Fitting a nanobody to an OmpR family response regulator

The site on this target, a DNA-binding OmpR family response regulator from Paracoccaceae, poses a problem of mixed chemistry. Its helices place greasy side chains beside acidic ones, and a nearby loop is rich in serine and arginine. A binder has to cover the nonpolar surface without burying charged or polar groups that lack a partner. All structures and binding effects described here were predicted by computer, and none was measured.

Target sequence: MWGSRSISPRSRRGSGLMCAGATAAGATEVGLGALRVDLAGRRVYGPGGEVRLTAREWAVLALLVAARGRVQSRAMLEDALYSFDEEIAGNAVEVYVSRLRGKLGADVIETRRGLGYLVR

Starting nanobody: QVQLVESGGGLVQPGGSLRLSCAASRSISSFVEYGWYRQAPGKERESVASHIYDVIINYADSVKGRFTISRDNAKNTVYLQMNSLKPEDTAVYYCTTRLPGRRSGSWGQGTQVTVSS

Co-folded model of the target and the binder:
């Protein structure tokens, strides 16, 4: 459960940045292909509306989006996941990246072999 | 080792406010995570608020809209502003931090918050 102001998702219109709800679109929304990521509201919208993410899925996505264009190492992403559990599986980052690809699209997150992950 | 010292706890009436402080022995800008947990008598310790890489902010549902986590890097201090306090907020509050590559963090000794008439 996220700890800042709760924002109910609302419909979004067409192409471009759209924010329905408590905040206007703008500097807090990031476009990723057909997706719109609302960092302040901790929401993700695809072509069919809001895509619900778990807290751990959101954590991985948010870190990649905040560093957009720069590779984030597996170790950095793993560090963020330790905040949710004292014990995590050795492949937890790979699991959450796979889940995000399933929910958001196969091409949203790029693997840079030997280096980590990024979003464009 | 990071040493953490909490302060600002005390007795307050329902509806009141308190600001907890957590002074760290090293720069808080180097932390992966900083946050607050609490433990009420007879209950398990629970996360209240946390900040991860200054990107991810989490609050417990029971405190959303009432509590705000923040920091002051120049003073190496993390804060918890607690407004509209309720008797169920009564607990020992602990500051936590975690360094890169660590599975667990450092904890302070805790500060008592009591909300009672």

Residues are numbered sequentially along each chain, not by an antibody scheme. In the starting model, the binder's CDR2 residues Ile52, Tyr53, Val55 and Ile56 covered a largely nonpolar patch that included target Leu63, Met76 and Ala80. Binder Glu33 in CDR1, with Arg98, Gly101 and Arg103 in CDR3, met target Asp79, Tyr82 and Ser83. Each mutant was made from the best design so far, the incumbent, and compared with it. All edits are in the binder.

1. Glu33Ser/Arg98Gly made the modelled interaction far weaker, and no reliable pose emerged. Both original side chains had hydrogen-bonded to target Ser83, and Arg98 had also bonded to the Asp79 backbone and rested against Tyr82. The short replacements probably could not span those distances, though the pair did not reveal which loss mattered more.

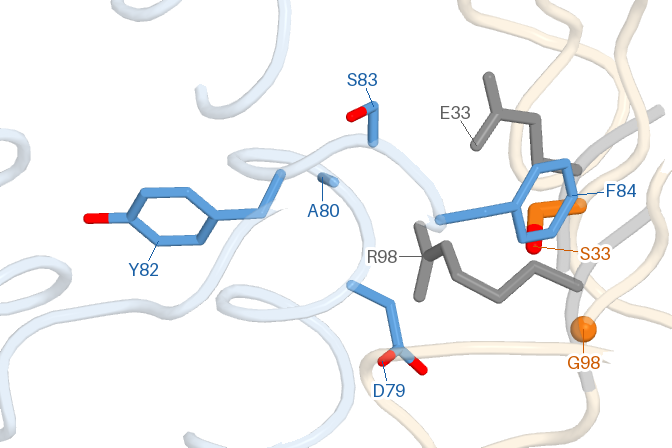
Glu33Ser/Arg98Gly near target Asp79, Tyr82 and Ser83, with old side chains gray, new ones orange and target residues blue. These views use one predicted model apiece and draw its polar contacts as dashes; the text follows the consensus of the predictions, so the two can differ.

2. With Glu33Gly/Ile57Thr, predicted affinity was lower and the placement uncertain. Glycine has no side chain to replace Glu33's hydrogen bond to target Ser83, while Ile57 had only grazed target Trp2 and Arg42. The lost bond was a plausible cause, but it was not isolated.

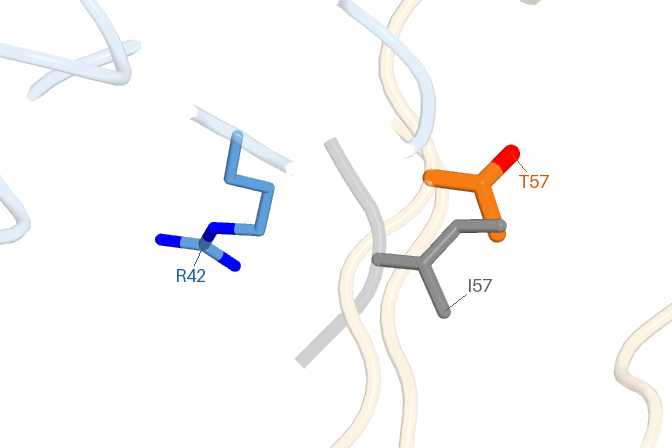
Ile57Thr beside target Arg42.

3. Tyr59Asn/Ser104Lys raised predicted affinity, and this mutant became the incumbent. Neither position held a steady contact before or after, so local contacts did not explain the gain. The pose shifted, giving binder Ile57 a backbone hydrogen bond to target Arg42, although it also brought binder Lys64 near that like charge.

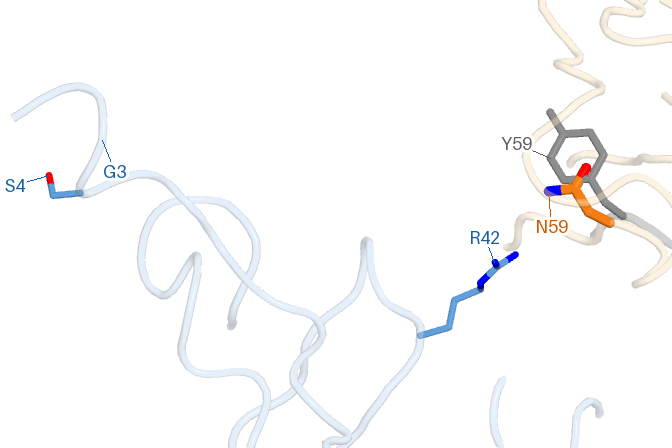
Tyr59Asn with target Gly3, Ser4 and Arg42.

4. Phe31Val/Arg103Asp was expected to help, and both edits were carried forward. Position 31 had no lasting contact in either form. Arg103 had hydrogen-bonded to target Tyr82 and lain against it, whereas aspartate scarcely reached it. In the shifted pose, binder Arg102 settled against Tyr82 and made a backbone hydrogen bond to target Asp79, which may have more than repaid the loss.

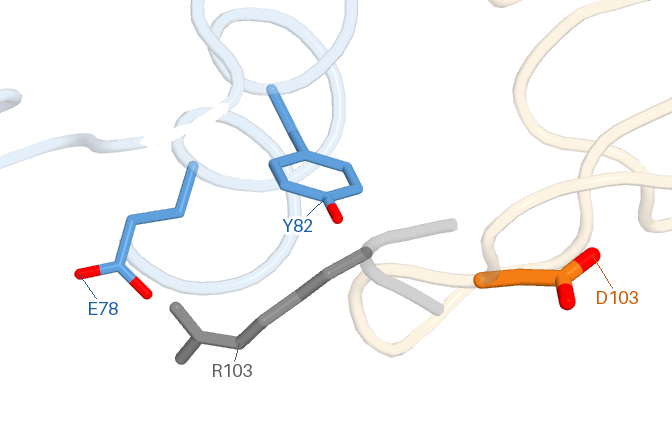
Arg103Asp near target Glu78 and Tyr82.

5. Ile52Gln/Ile56Phe sharply lowered predicted affinity and left no dependable pose. Ile52 had sat against target Ala80, Ser83 and Phe84, and Ile56 against Ala59 and Leu63. A polar amide and a larger ring could each have disturbed this mostly nonpolar fit.

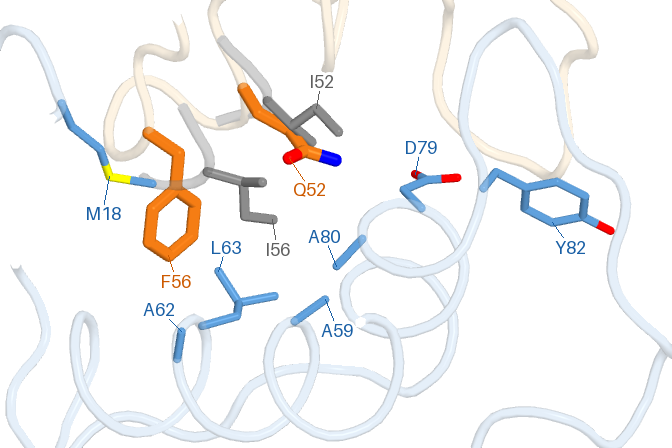
Ile52Gln/Ile56Phe near target Ala59, Leu63 and Ala80.

6. Ile52Tyr/Pro100Tyr was also expected to hurt badly, and the binder could not be placed with confidence. Pro100 had only brushed target Asp79, but proline restricts the shape of a loop. Tyrosine might have relaxed CDR3 there, or crowded the space Ile52 had filled beside target Ala80 and Phe84.

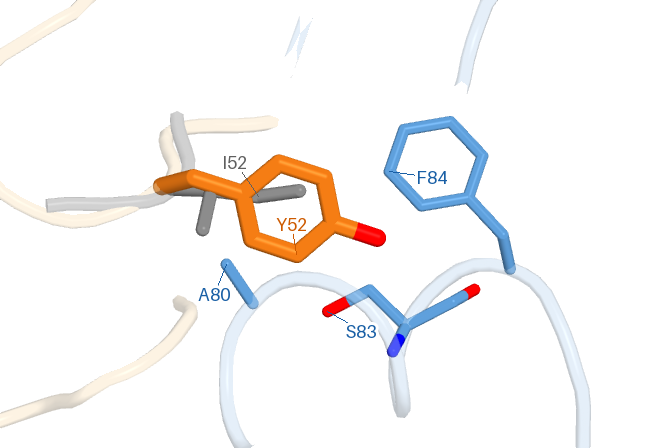
Ile52Tyr, laid onto the earlier pose, with target Ala80, Ser83 and Phe84.

7. The modelled interaction became much weaker with Tyr53Phe/Arg102Tyr, which had no convincing pose. Tyr53 had covered target Leu63, Met76 and Ala80, while Arg102 had contacted Tyr82 and Ile88 and bonded through its backbone to Asp79. Phenylalanine removes only a hydroxyl, but even that modest edit could not be judged apart from the loss of arginine.

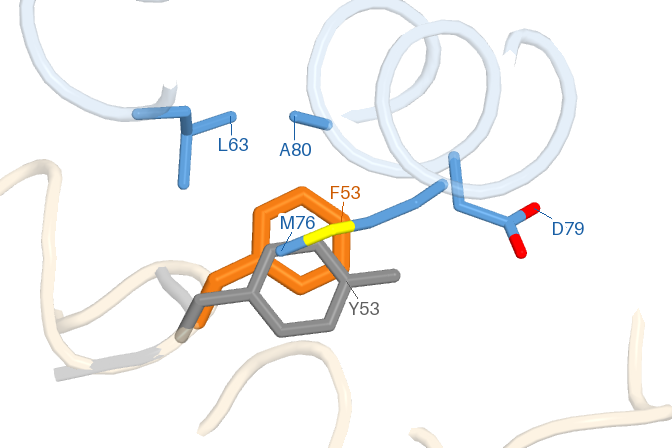
Tyr53Phe, laid onto the earlier pose, with target Leu63, Met76, Asp79 and Ala80.

8. Gly101Asn/Arg102Thr gave far lower predicted affinity and an unresolved binding position. Both original residues had made backbone hydrogen bonds to target Asp79. Such bonds depend on loop shape, which these edits may have altered, and the mutant also removed a positive charge near an acidic helix.

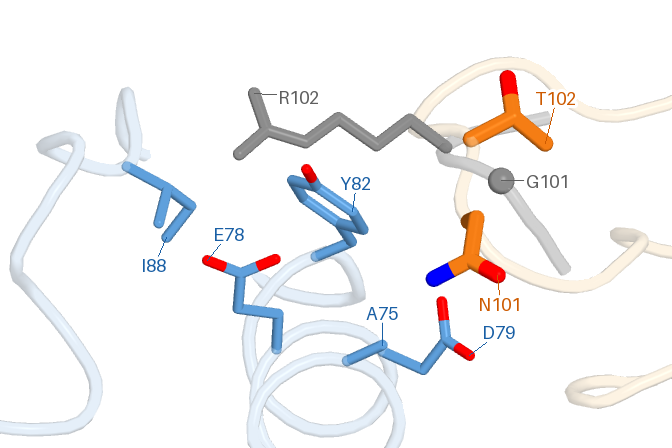
Gly101Asn/Arg102Thr near target Glu78, Asp79, Tyr82 and Ile88.

9. Ile52Arg alone weakened the modelled interaction severely, again without a trustworthy pose. It put a long, charged side chain where isoleucine had nestled against target Ala80, Ser83 and Phe84. This isolated result suggested a preference for a compact hydrophobe, consistent with the glutamine and tyrosine mutants.

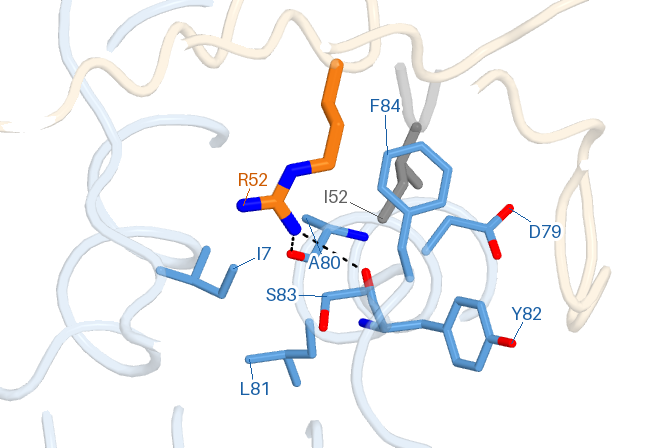
Ile52Arg among target Asp79, Ala80, Ser83 and Phe84.

10. Predicted affinity fell steeply with Glu33Leu/Arg98Ile, and the pose was in doubt. These side chains offer nonpolar bulk but cannot reproduce the hydrogen bonds to target Ser83 and the Asp79 backbone. Together with mutant 1, this suggested that the pair supplied polar groups as well as volume.

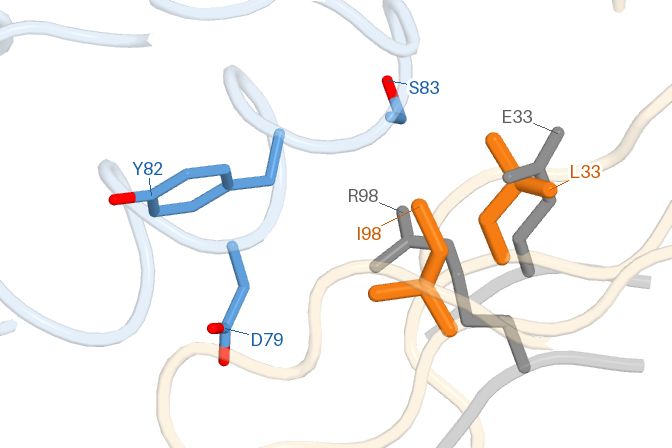
Glu33Leu/Arg98Ile near target Asp79, Tyr82 and Ser83.

11. Gly101Arg/Asp103Arg strengthened the modelled interaction and replaced the incumbent. Arg101 kept glycine's backbone bond to target Asp79, added salt bridges to Glu78 and Asp79, and lay against Ala75, bonding to its backbone. The restored Arg103 regained its hydrogen bond and packing with target Tyr82 and formed a salt bridge with Glu87. As the pose shifted, binder Tyr53 bonded to the target Met76 backbone, while binder Arg102 lost its hold on Asp79 and Tyr82. Charge complementarity probably drove the gain, though neither edit could be credited alone.

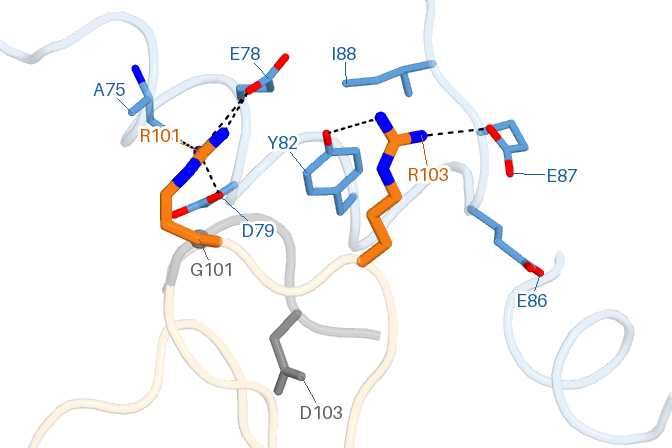
Gly101Arg/Asp103Arg, with the old binder laid onto the new pose, near target Ala75, Glu78, Asp79, Tyr82 and Glu87.

12. Arg103Trp made predicted affinity much lower. Tryptophan still leaned on target Tyr82, but in a different pose, without the hydrogen bond or the Glu87 salt bridge. Packing alone seemed insufficient. Aspartate had been tolerated here earlier, perhaps because binder Arg102 was then covering Tyr82.

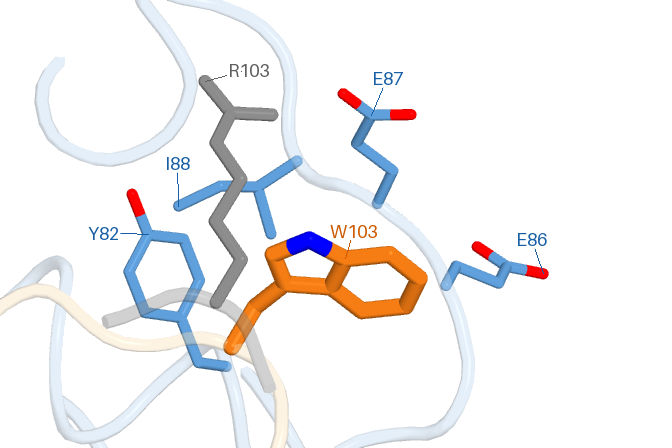
Arg103Trp near target Tyr82, Glu86 and Glu87.

13. Predicted affinity was higher with Ile57Pro, which was kept. The backbone hydrogen bond to target Arg42 survived a shift in pose, and proline added contact with target Ser11. Its ring may also have held this end of CDR2 in a suitable shape.

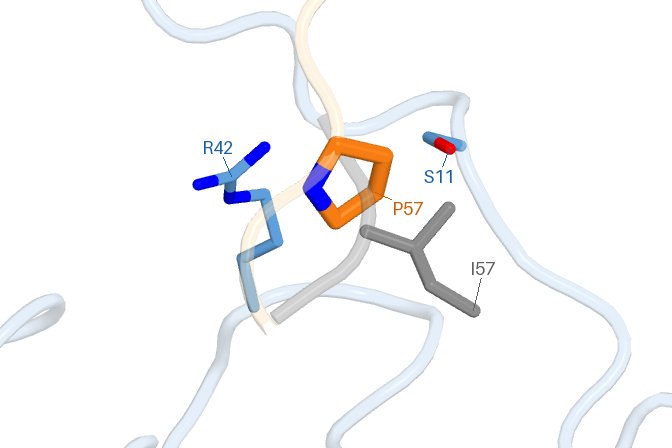
Ile57Pro with target Ser11 and Arg42.

14. Asn58Val/Arg98Met was expected to hurt greatly, and no credible pose was found. Asn58 had hydrogen-bonded to the backbone of target Ser6 and Ser8. Methionine approaches arginine's length but cannot replace its bonds to target Asp79 and Ser83. Either loss of polar contacts could have been responsible.

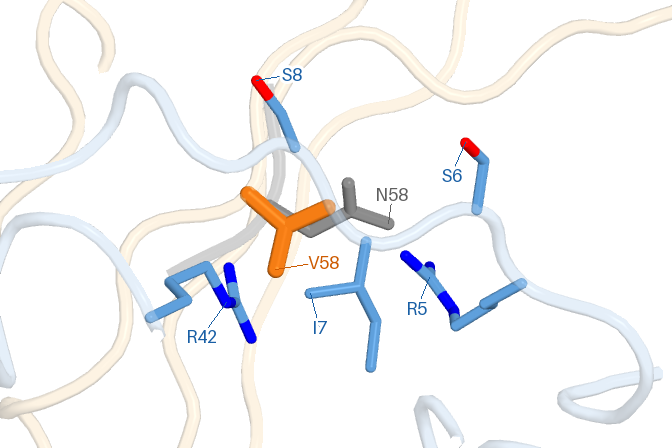
Asn58Val, laid onto the earlier pose, with target Arg5, Ser6, Ile7 and Ser8.

15. Ile56Phe, this time alone, weakened the modelled interaction. In a shifted pose, the ring stayed on target Ala59 and reached Arg42, Trp58 and Phe84, but gave up Leu63. The smaller, branched isoleucine apparently fitted better, despite phenylalanine's wider reach.

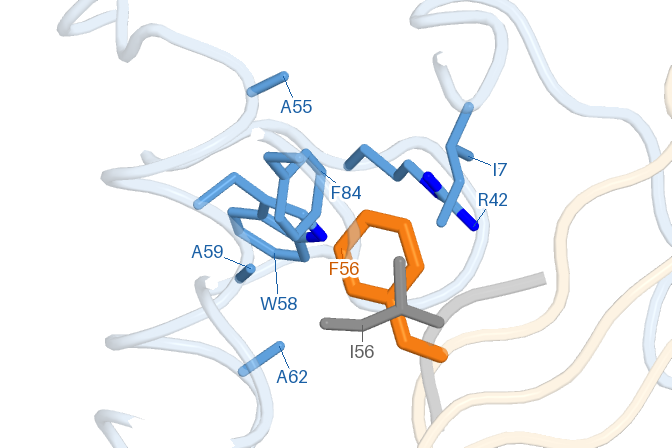
Ile56Phe among target Arg42, Trp58, Ala59 and Phe84.

16. Asn59His/Arg103Ile brought a large drop in predicted affinity. Asn59 had just skimmed target Ser8, and histidine instead lay against Arg10. Isoleucine made no steady contact, forfeiting Arg103's grip on target Tyr82 and its bond to the Glu86 backbone. The pose moved, and binder Arg101 lost its bond to target Ala75. Mutant 12 made position 103 the likelier cause, without clearing histidine.

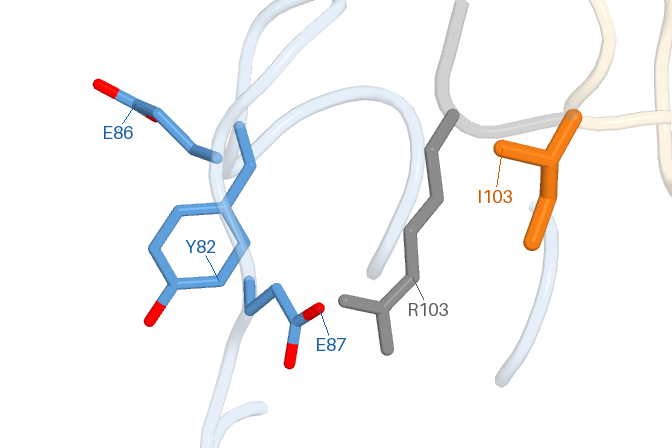
Arg103Ile near target Tyr82, Glu86 and Glu87.

The best design was mutant 13, with a confidently modelled interface and far higher predicted affinity than the start. It carried Phe31Val/Ile57Pro/Tyr59Asn/Gly101Arg/Ser104Lys, and position 103 had returned to arginine.

Final nanobody: QVQLVESGGGLVQPGGSLRLSCAASRSISSVVEYGWYRQAPGKERESVASHIYDVIPNNADSVKGRFTISRDNAKNTVYLQMNSLKPEDTAVYYCTTRLPRRRKGSWGQGTQVTVSS

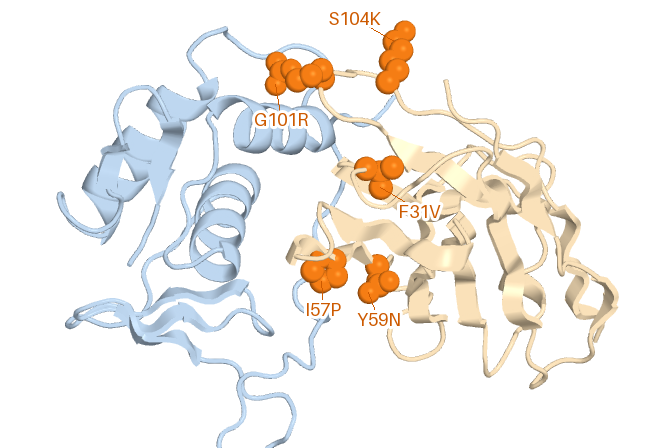
The final complex, with the target pale blue, the binder pale orange and side chains that differ from the start as orange spheres.

For the target's nonpolar patch, the predictions favor compact, branched hydrophobes: binder Ile52 against Ala80 and Phe84, and Ile56 against Ala59 and Leu63. Binder Tyr53 and Val55 completed that cover, though neither was tested alone. Proline is favored at binder position 57, beside target Ser11 and Arg42.

Along the acidic stretch, they favor long, positive side chains that also donate hydrogen bonds. Binder Arg98 served target Asp79, Tyr82 and Ser83, Arg101 paired with Glu78 and Asp79, and Arg103 held Tyr82. In the final model, binder Lys104 also formed a salt bridge with target Glu86. Elsewhere, polar partners appear worth keeping: binder Glu33 for target Ser83 and Arg5, and binder Asn58 for the backbone of target Ser6 and Ser8.

The clearest things to avoid, each predicted from a single edit, are arginine at binder position 52, phenylalanine at 56 and tryptophan at 103. Paired edits also argue, less directly, against tiny or nonpolar replacements at 33 and 98, and against nonpolar ones at 58.